# Side-chain substitutions in a minibinder against a PhoU domain-containing protein

A leucine on one helix of the target, a PhoU domain-containing protein, lay at the heart of the modelled site, surrounded by nonpolar side chains of a 69-residue helical minibinder. All structures and binding effects described here were predicted by computation, and none was measured.

Target sequence: MLRNLFLWWKEDILLRQALEETMQALDKVNRMFCFAMEVLLKGKGEGRSIYDMDKEVNRLQIDIRKKILEHLAINPKQDITASLVLITIIIDIERIGDFTKNIVELQEMCSGERLEKGKYILEVEEIRGKLERLLEETKKVFMDADVQKAKPLMSEYTWIAHKCDSLLNLLTGEEGLKAREVLVYGLLFRYLKRIDIHARNICSSVVNPFHKLGYKPE

Starting binder sequence: DDDDDDREIILIQAQALADVFAEMGDEELAREAESEVQDIIDNSGGKSIEEIAQEVADVFRRYYRKLNR

Here is the predicted structure of the unmutated complex.
């Protein structure tokens, strides 16, 4: 009487271990995002620490993929869709981690100037707060396999990607900032948009029915 | 369209699985697995996504067993 992918994942010891490591990786990239934004906006923390956090995510990703591959080799049947969906989830987690590194790296382009004093700081802080909430709620619904809570996250947080696009368009007419500042904001809004998209893709994996791979939110 | 998206997702999943072979030191096996998956996708007209996923999983079952011989 299994009704969702998470129950099927928990029935097999290799997939259960892969799921547990996936939860660890998701927790780590959520912390990487918070750290990256503190580094960029406030200069708090040593930015290069992001690479050590990323190494741990990469180690988890390799271990997870090895467990999934071994599971597929041993168990020919009903876990194929569940196994492949889990691969999609860990790809999204890896991508979020990559964008957190990119965010920290923007600090070099700031040349000592602080974005917390910048023209768009209110918009950045709003997007940051919403995205931190999305990442935390994504972790919770993934851990609890809560389809009812995952579905609103997929639709309510499309606002972040649209807001980032709107701000990028606004930047094309910007006349009051140095070119460096415009570039930093442009890249930042693009990275935040990509993190939003990948987090919502993880949520879609919780919502996906067992009979359809690659479910899209309606 | 949705069928193209599903096939692309399977290709991405296959790449992630094939990378395990490269991580274990067998880049040729990784490339062979990817090539066979590409052939499956290229010949997939009229198949359901579940049929395609099963064929892809069968590729990785065979190649994993080659690695462990």
């Amino acid at each position: 009487m299994l009704r969702n992918l998470f129950l099927w994942w928990k029935e097999d010891i290799l997939l259960r271990q892969a799921l547990e490591e996936t939860m660890q990786a998701l927790d780590k990239v959520n912390r990487m995002f918070c750290f990256a934004m503190e580094v960029l906006l406030k200069g708090k923390g040593e930015g290069r620490s992001i690479y050590d956090m990323d190494k741990e995510v990469n180690r988890l990703q390799i271990d997870i993929r090895k467990k999934i591959l071994e599971h597929l080799a041993i168990n020919p049947k009903q876990d194929i869709t569940a196994s492949l969906v889990l691969i999609t989830i860990i790809i999204d987690i890896e991508r979020i981690g990559d964008f957190t590194k990119n965010i920290v790296e923007l600090q070099e382009m700031c040349s000592g100037e602080r974005l917390e004093k910048g023209k768009y700081i209110l918009e950045v802080e709003e997007i940051r707060g919403k995205l931190e909430r999305l990442l935390e709620e994504t972790k919770k619904v993934f851990m609890d396999a809560d389809v009812q809570k995952a579905k609103p996250l997929m639709s309510e947080y499309t606002w972040i990607a649209h807001k980032c696009d709107s701000l990028l368009n606004l930047l094309t007419g910007e006349e009051g900032l140095k070119a460096r500042e415009v570039l930093v904001y442009g890249l930042l809004f693009r990275y935040l948009k990509r993190i939003d998209i990948h987090a919502r893709n993880i949520c879609s994996s919780v919502v996906n029915p067992f009979h359809k791979l690659g479910y899209k939110p309606e | 369209d949705d069928d193209d998206d599903d096939r692309e997702i399977i290709l991405i999943q296959a790449q992630a699985l094939a990378d395990v072979f490269a991580e274990m030191g067998d880049e040729e096996l990784a490339r062979e697995a990817e090539s066979e998956v590409q052939d499956i996708i290229d010949n997939s007209g009229g198949k359901s996504i579940e049929e395609i996923a099963q064929e892809v999983a069968d590729v990785f079952r065979r190649y994993y067993r080659k690695l462990n011989r």

That leucine was the target's Leu69, and the binder approached it with helices 1 and 3. Each candidate carried substitutions in the best binder found so far, called the template, and was compared with it.

## 1. Positions 16 and 61

Changing alanine 16 to tyrosine and arginine 61 to glutamine lowered the ranking, and the starting design remained the template. Binder Ala16 had rested against target Ile91, while Arg61 had hydrogen-bonded to the backbone of target Leu72. The candidate could not be placed reliably, perhaps because tyrosine was too bulky or glutamine too short.

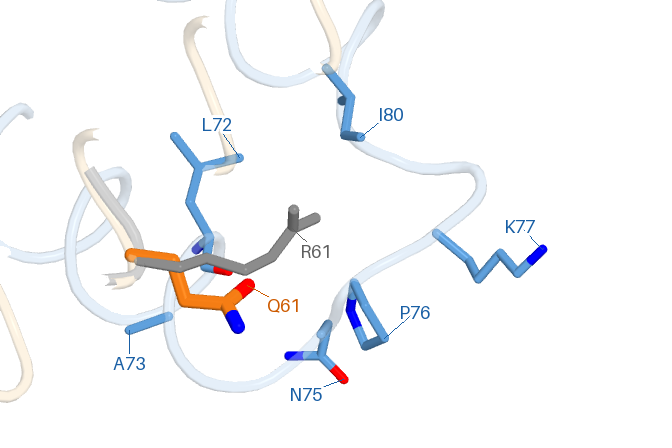
Arginine 61 to glutamine, overlaid on the earlier pose near target Leu72, Ala73 and Pro76, with the old side chain gray, the new one orange and target residues blue. These views use one predicted model apiece and draw its polar contacts as dashes; the discussion ignores those that don't recur across predictions.

## 2. Positions 54 and 57

Glutamine 54 to tyrosine with alanine 57 to leucine was expected to hurt binding. On helix 3, Ala57 had packed against target Ile80, which Gln54 only grazed. Enlarging both may have crowded this spot, although no dependable pose emerged to show it.

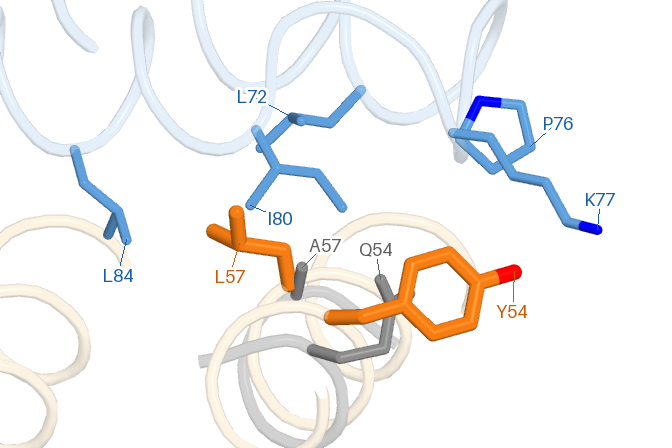
Glutamine 54 to tyrosine and alanine 57 to leucine near target Leu72, Pro76 and Ile80.

## 3. Positions 9 and 20

With isoleucine 9 to tyrosine and valine 20 to tyrosine, the binder was less likely to bind, by the model. Ile9 had been peripheral, but Val20 had nestled among target Arg65, Lys66 and Leu69, where an aromatic ring might not fit. The new contacts were uncertain.

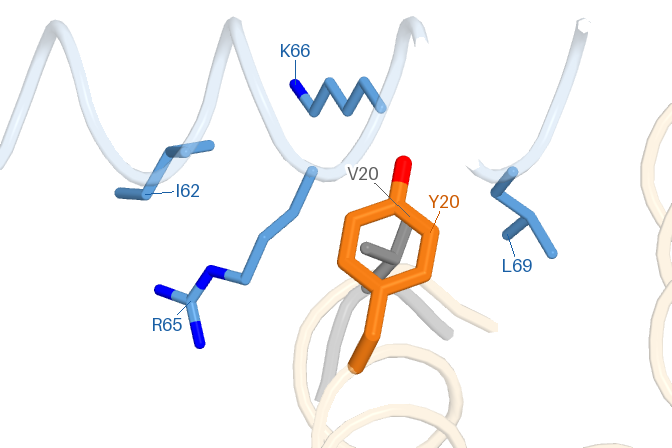
Valine 20 to tyrosine, overlaid on the earlier pose beside target Arg65, Lys66 and Leu69.

## 4. Positions 13 and 50

The candidate carrying glutamine 13 to glutamate and glutamate 50 to methionine ranked lower. Glu50 had scarcely reached target Thr81, whereas Gln13 had packed against target Leu84 and Ile87 and hydrogen-bonded to Thr88 and the Leu84 backbone. Glutamate lacks the amide's hydrogen-bond donor and brings a charge into nonpolar surroundings, a plausible reason why no clear binding mode remained.

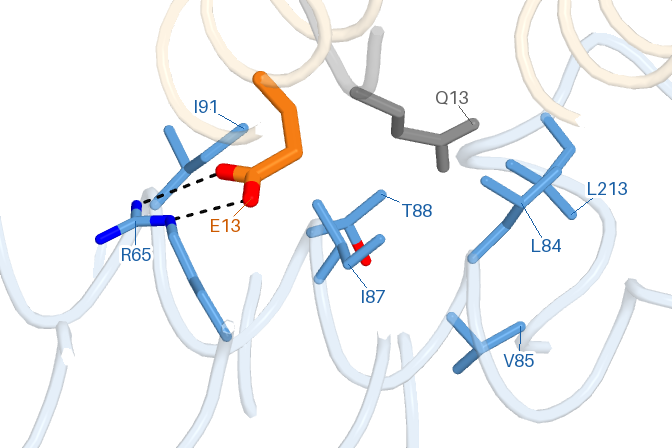
Glutamine 13 to glutamate near target Leu84, Ile87 and Thr88.

## 5. Positions 2, 6, 10 and 60

Together, aspartate 2 to glutamate, aspartate 6 to asparagine, isoleucine 10 to threonine and phenylalanine 60 to serine were expected to hurt. In the template, Asp2 formed a salt bridge with target Lys216, Asp6 was marginal, and Ile10 and Phe60 covered target Leu213 and Leu69, respectively. The pose became unreliable, possibly because smaller, polar side chains left those leucines exposed.

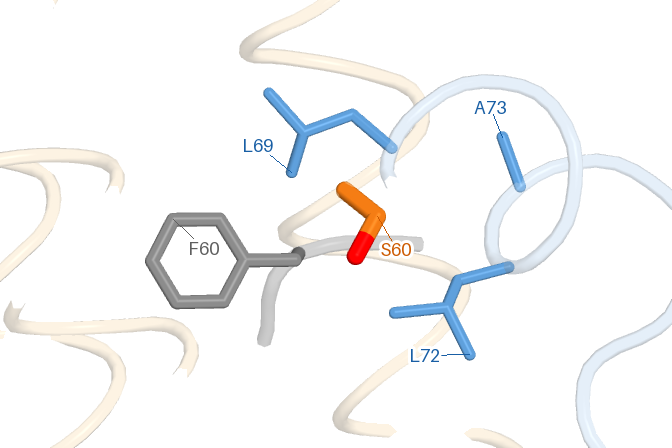
Phenylalanine 60 to serine beside target Leu69, Leu72 and Ala73.

## 6. Positions 21 and 53

Phenylalanine 21 to tyrosine and alanine 53 to leucine gave a lower-ranking candidate with no well-defined placement. Phe21 had lain against target Leu69, and Ala53 had brushed target Ile80 and Leu84. A buried hydroxyl or an oversized leucine could each have been responsible.

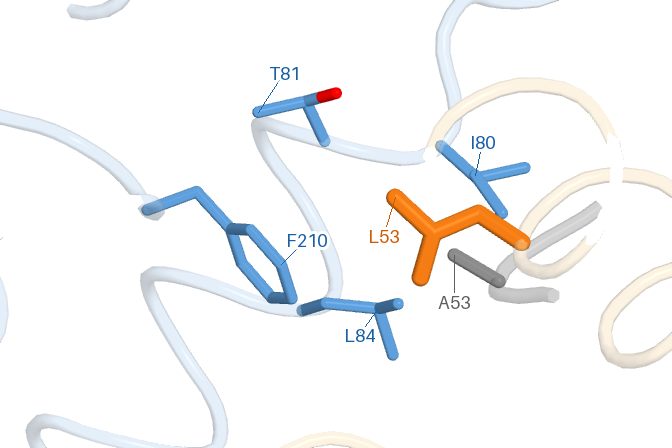
Alanine 53 to leucine near target Ile80, Leu84 and Phe210.

## 7. Positions 16, 17, 49 and 60

Alanine 16 to proline, leucine 17 to arginine, isoleucine 49 to valine and phenylalanine 60 to valine made binding less likely, by the model. All had made nonpolar contacts, Leu17 with target Leu69 and Ile87. No credible complex was predicted, perhaps because proline disrupted the middle of helix 1 or arginine put a charge against that hydrophobic surface.

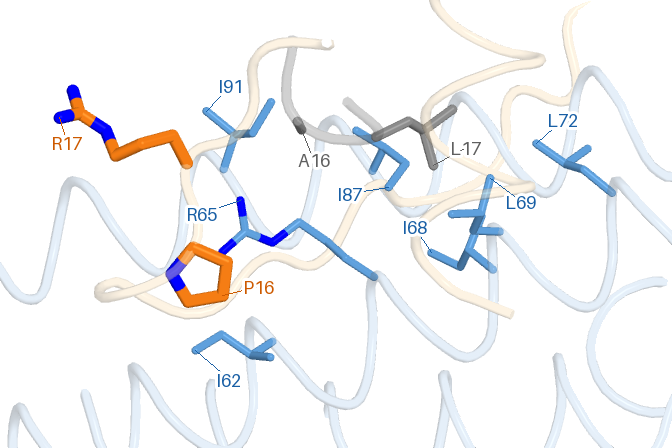
Leucine 17 to arginine and alanine 16 to proline, overlaid on the earlier pose near target Leu69, Ile87 and Ile91.

## 8. Positions 9 and 23

After isoleucine 9 to methionine and glutamate 23 to proline, the design ranked far lower. Ile9 had only skimmed target Thr88 and Gly214, and Glu23 had leaned on target Ile62. Proline cannot donate a backbone hydrogen bond and may have distorted helix 1, though the pose was too doubtful to tell.

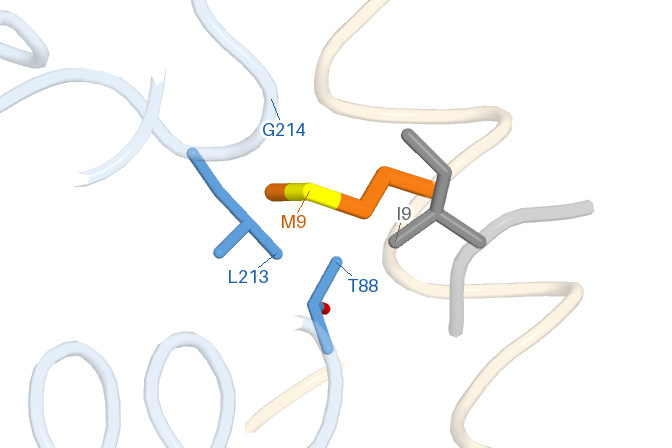
Isoleucine 9 to methionine, overlaid on the earlier pose near target Thr88, Leu213 and Gly214.

## 9. Positions 5, 13, 21 and 61

Aspartate 5 to glutamine, glutamine 13 to arginine, phenylalanine 21 to leucine and arginine 61 to isoleucine were jointly expected to hurt. They replaced a salt-bridge partner of target Lys216, a ring against target Leu69, and the hydrogen-bonding side chains at 13 and 61. With the complex unresolved, no single cause could be assigned.

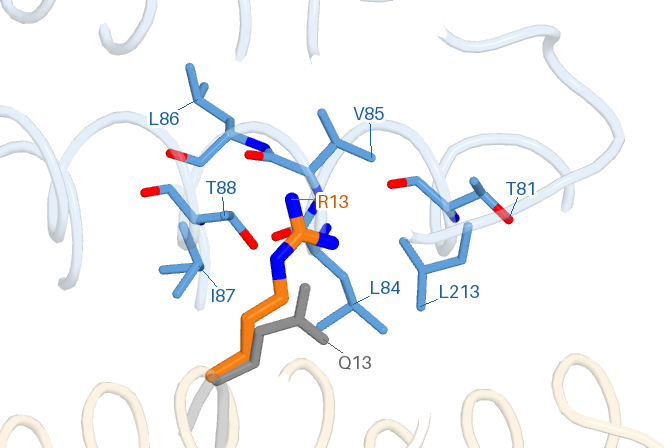
Glutamine 13 to arginine, overlaid on the earlier pose near target Leu84, Ile87 and Thr88.

## 10. Positions 19 and 27

Aspartate 19 to serine with glutamate 27 to proline ranked higher and became the template. Ser19 hydrogen-bonded to target Arg65, which Asp19 had hardly touched. Position 27 made no lasting target contact in either design, but it lies at the start of helix 2, where proline is often well tolerated. Elsewhere, binder Asp5 gained a salt bridge to target Lys212, and Leu17 reached target Ile68. Either substitution may have contributed.

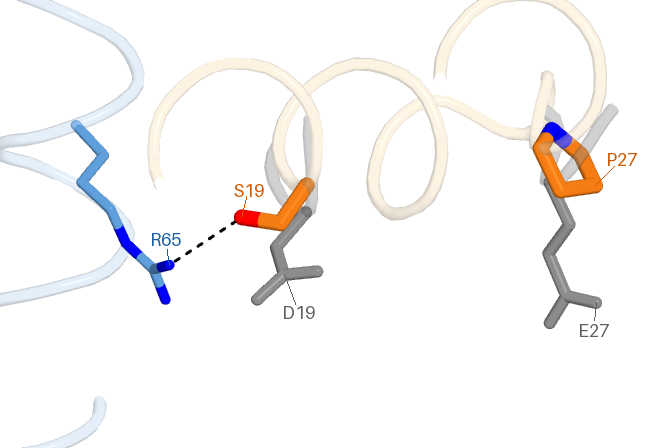
Aspartate 19 to serine and glutamate 27 to proline, shown with target Arg65.

## 11. Positions 12 and 61

Isoleucine 12 to methionine and arginine 61 to glutamate left the binder far less likely to bind, by the model. Ile12 had been at the fringe of target Ile91, and Arg61 had lain against target Ala73 and Pro76. The candidate had no trustworthy pose, but a carboxylate would be expected to suit the nearby backbone carbonyls poorly.

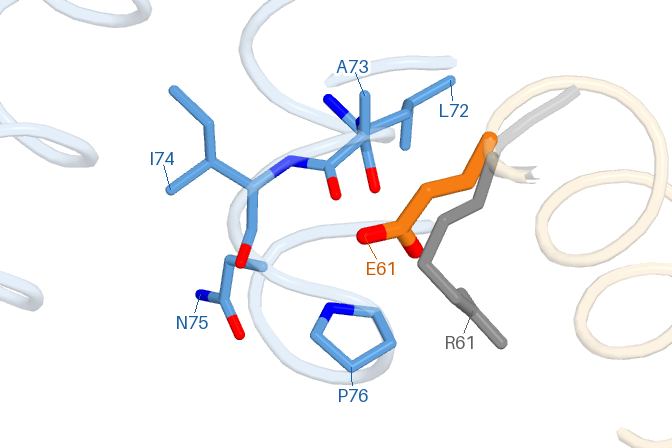
Arginine 61 to glutamate, overlaid on the earlier pose near target Leu72, Ala73 and Pro76.

## 12. Positions 2, 49, 57 and 60

The combination of aspartate 2 to glutamate, isoleucine 49 to proline, alanine 57 to valine and phenylalanine 60 to leucine ranked far higher and was carried forward. Val57 kept alanine's contact with target Ile80 and added Leu72, suggesting room for modest growth, although the earlier candidate with leucine here had fared worse. Binder Arg61 also gained a hydrogen bond to the backbone of target Asn75.

Other contacts receded. Leu60 only grazed target Leu69, Pro49 at the start of helix 3 gave up the contact with target Phe210, and Asp5 lost its salt bridge, while Glu2 merely brushed target His211. The contacts therefore explained the large gain only in part, and no substitution could be credited alone.

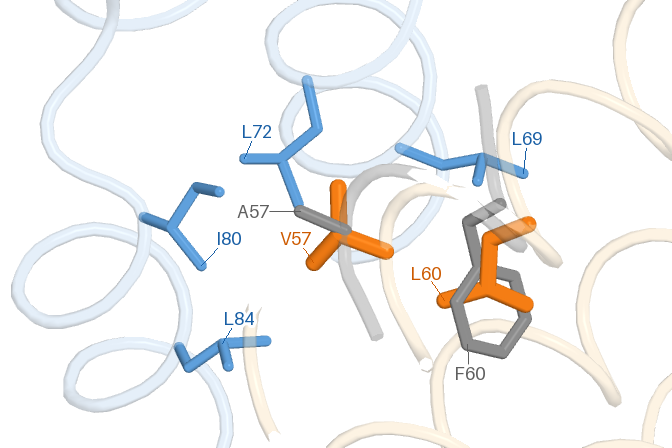
Alanine 57 to valine and phenylalanine 60 to leucine beside target Leu69, Leu72 and Ile80.

## 13. Positions 13 and 61

Glutamine 13 to tryptophan with arginine 61 to glutamate was expected to hurt greatly, and the model could not settle on a pose. Gln13 had hydrogen-bonded to target Leu84 and Thr88, and Arg61 to the backbone of target Leu72 and Asn75. Losing both polar anchors was the likely cause.

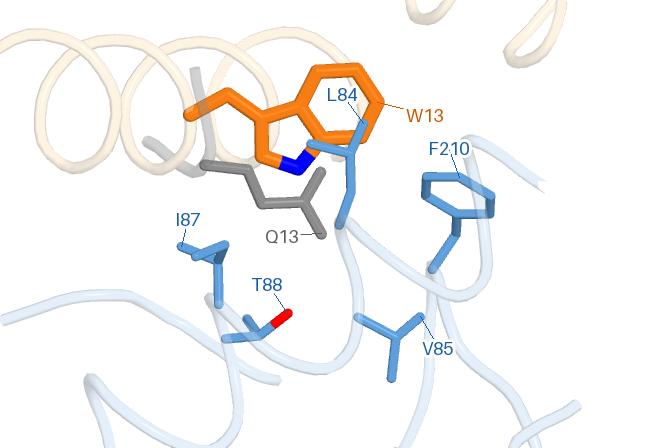
Glutamine 13 to tryptophan, overlaid on the earlier pose near target Leu84, Ile87 and Thr88.

## 14. Positions 14 and 65

Alanine 14 to glycine and arginine 65 to phenylalanine were expected to help, and this candidate became the template. The binder's Arg65 had no persistent contact by this stage, whereas Phe65 packed onto target Ala73 and Ile74. Covering that nonpolar patch probably mattered, but Gly14, which like Ala14 stayed clear of the target, was not tested separately. Binder Ile9 gained contact with target Lys212, and Arg61 lost its bond to Asn75.

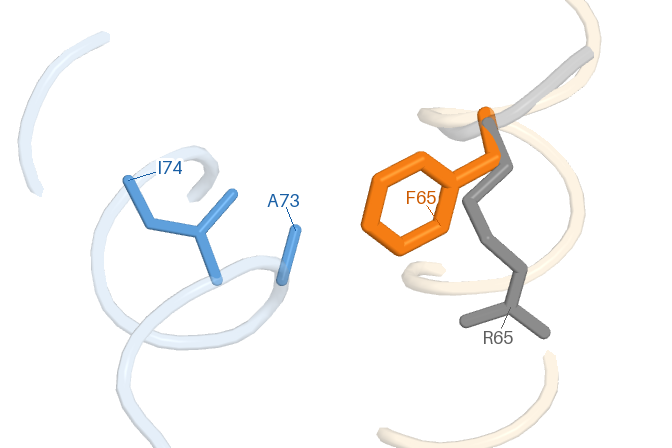
Arginine 65 to phenylalanine beside target Ala73 and Ile74.

## 15. Positions 17 and 49

A far lower ranking followed leucine 17 to tyrosine and proline 49 to glutamine. Leu17 had fitted among target Ile68, Leu69 and Ile87, and Pro49 now touched target His211. The placement became uncertain. Like arginine before it, tyrosine may have been too large and polar for position 17.

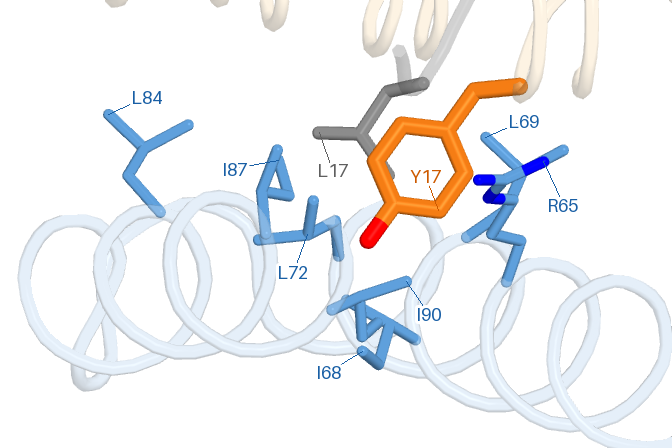
Leucine 17 to tyrosine near target Ile68, Leu69 and Ile87.

## 16. Positions 12 and 61

With isoleucine 12 to leucine and arginine 61 to tyrosine, binding was much less likely, by the model. Leu12 remained as marginal to target Ile91 as Ile12 had been. Tyr61 still packed on target Ala73 but lacked arginine's hydrogen bonds to the Leu72 and Ala73 backbone, which suggested that packing alone was insufficient here.

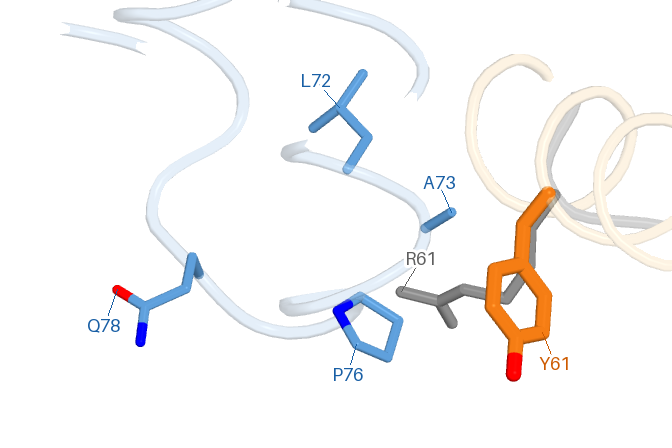
Arginine 61 to tyrosine beside target Leu72, Ala73 and Pro76.

## 17. Positions 37 and 48

Valine 37 to isoleucine and serine 48 to threonine left the ranking essentially unchanged, and the template was kept. Neither position, one in helix 2 and one in a loop, engaged the target before or after. Added packing of binder Leu60 on target Leu69 and of Arg61 on target Pro76 brought no evident benefit.

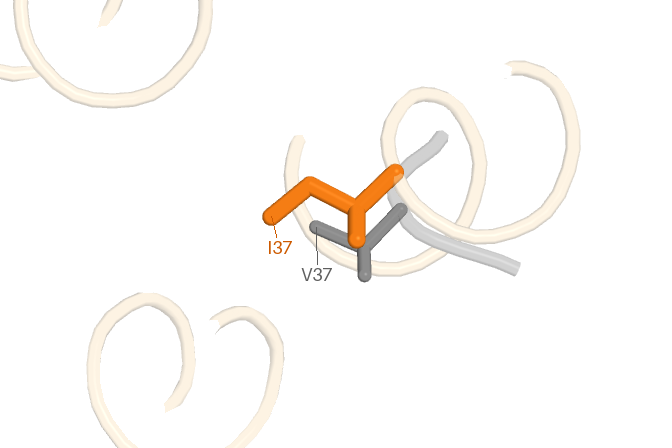
Valine 37 to isoleucine, with no target residue near enough to draw.

## The resulting design

The best design was candidate 14, which also carried the substitutions of candidates 10 and 12. It ranked far higher than the start, and its interface was predicted with confidence.

Final binder sequence: DEDDDDREIILIQGQALASVFAEMGDPELAREAESEVQDIIDNSGGKSPEEIAQEVVDVLRRYYFKLNR

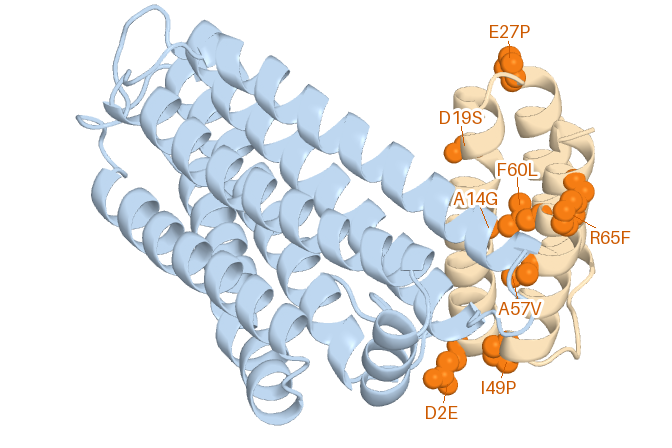
The final complex, with the target pale blue, the binder pale orange and side chains that differ from the start as orange spheres.

The predictions favored a nonpolar core flanked by polar anchors. Binder Leu17, Val20, Phe21 and Tyr64 surrounded target Leu69. Small Ala16 met target Ile91, compact Val57 met Leu72 and Ile80, and aromatic Phe65 covered Ala73 and Ile74. Near the target's C-terminus, binder Ile9, Ile10, Pro49 and Ala53 lay along Phe210 to Lys212, and acidic Glu2 and Asp6 paired with Lys212.

The favored anchors were a neutral amide at binder position 13, bonding to target Thr88 and the Leu84 and Phe210 backbone, and arginine at 61, bonding to the Leu72 and Ala73 backbone. Every candidate that replaced either ranked lower, though always alongside other substitutions. With the same caveat, the predictions argued against bulky or charged replacements at 16, 17 and 20, a small side chain at 60, and proline within helix 1.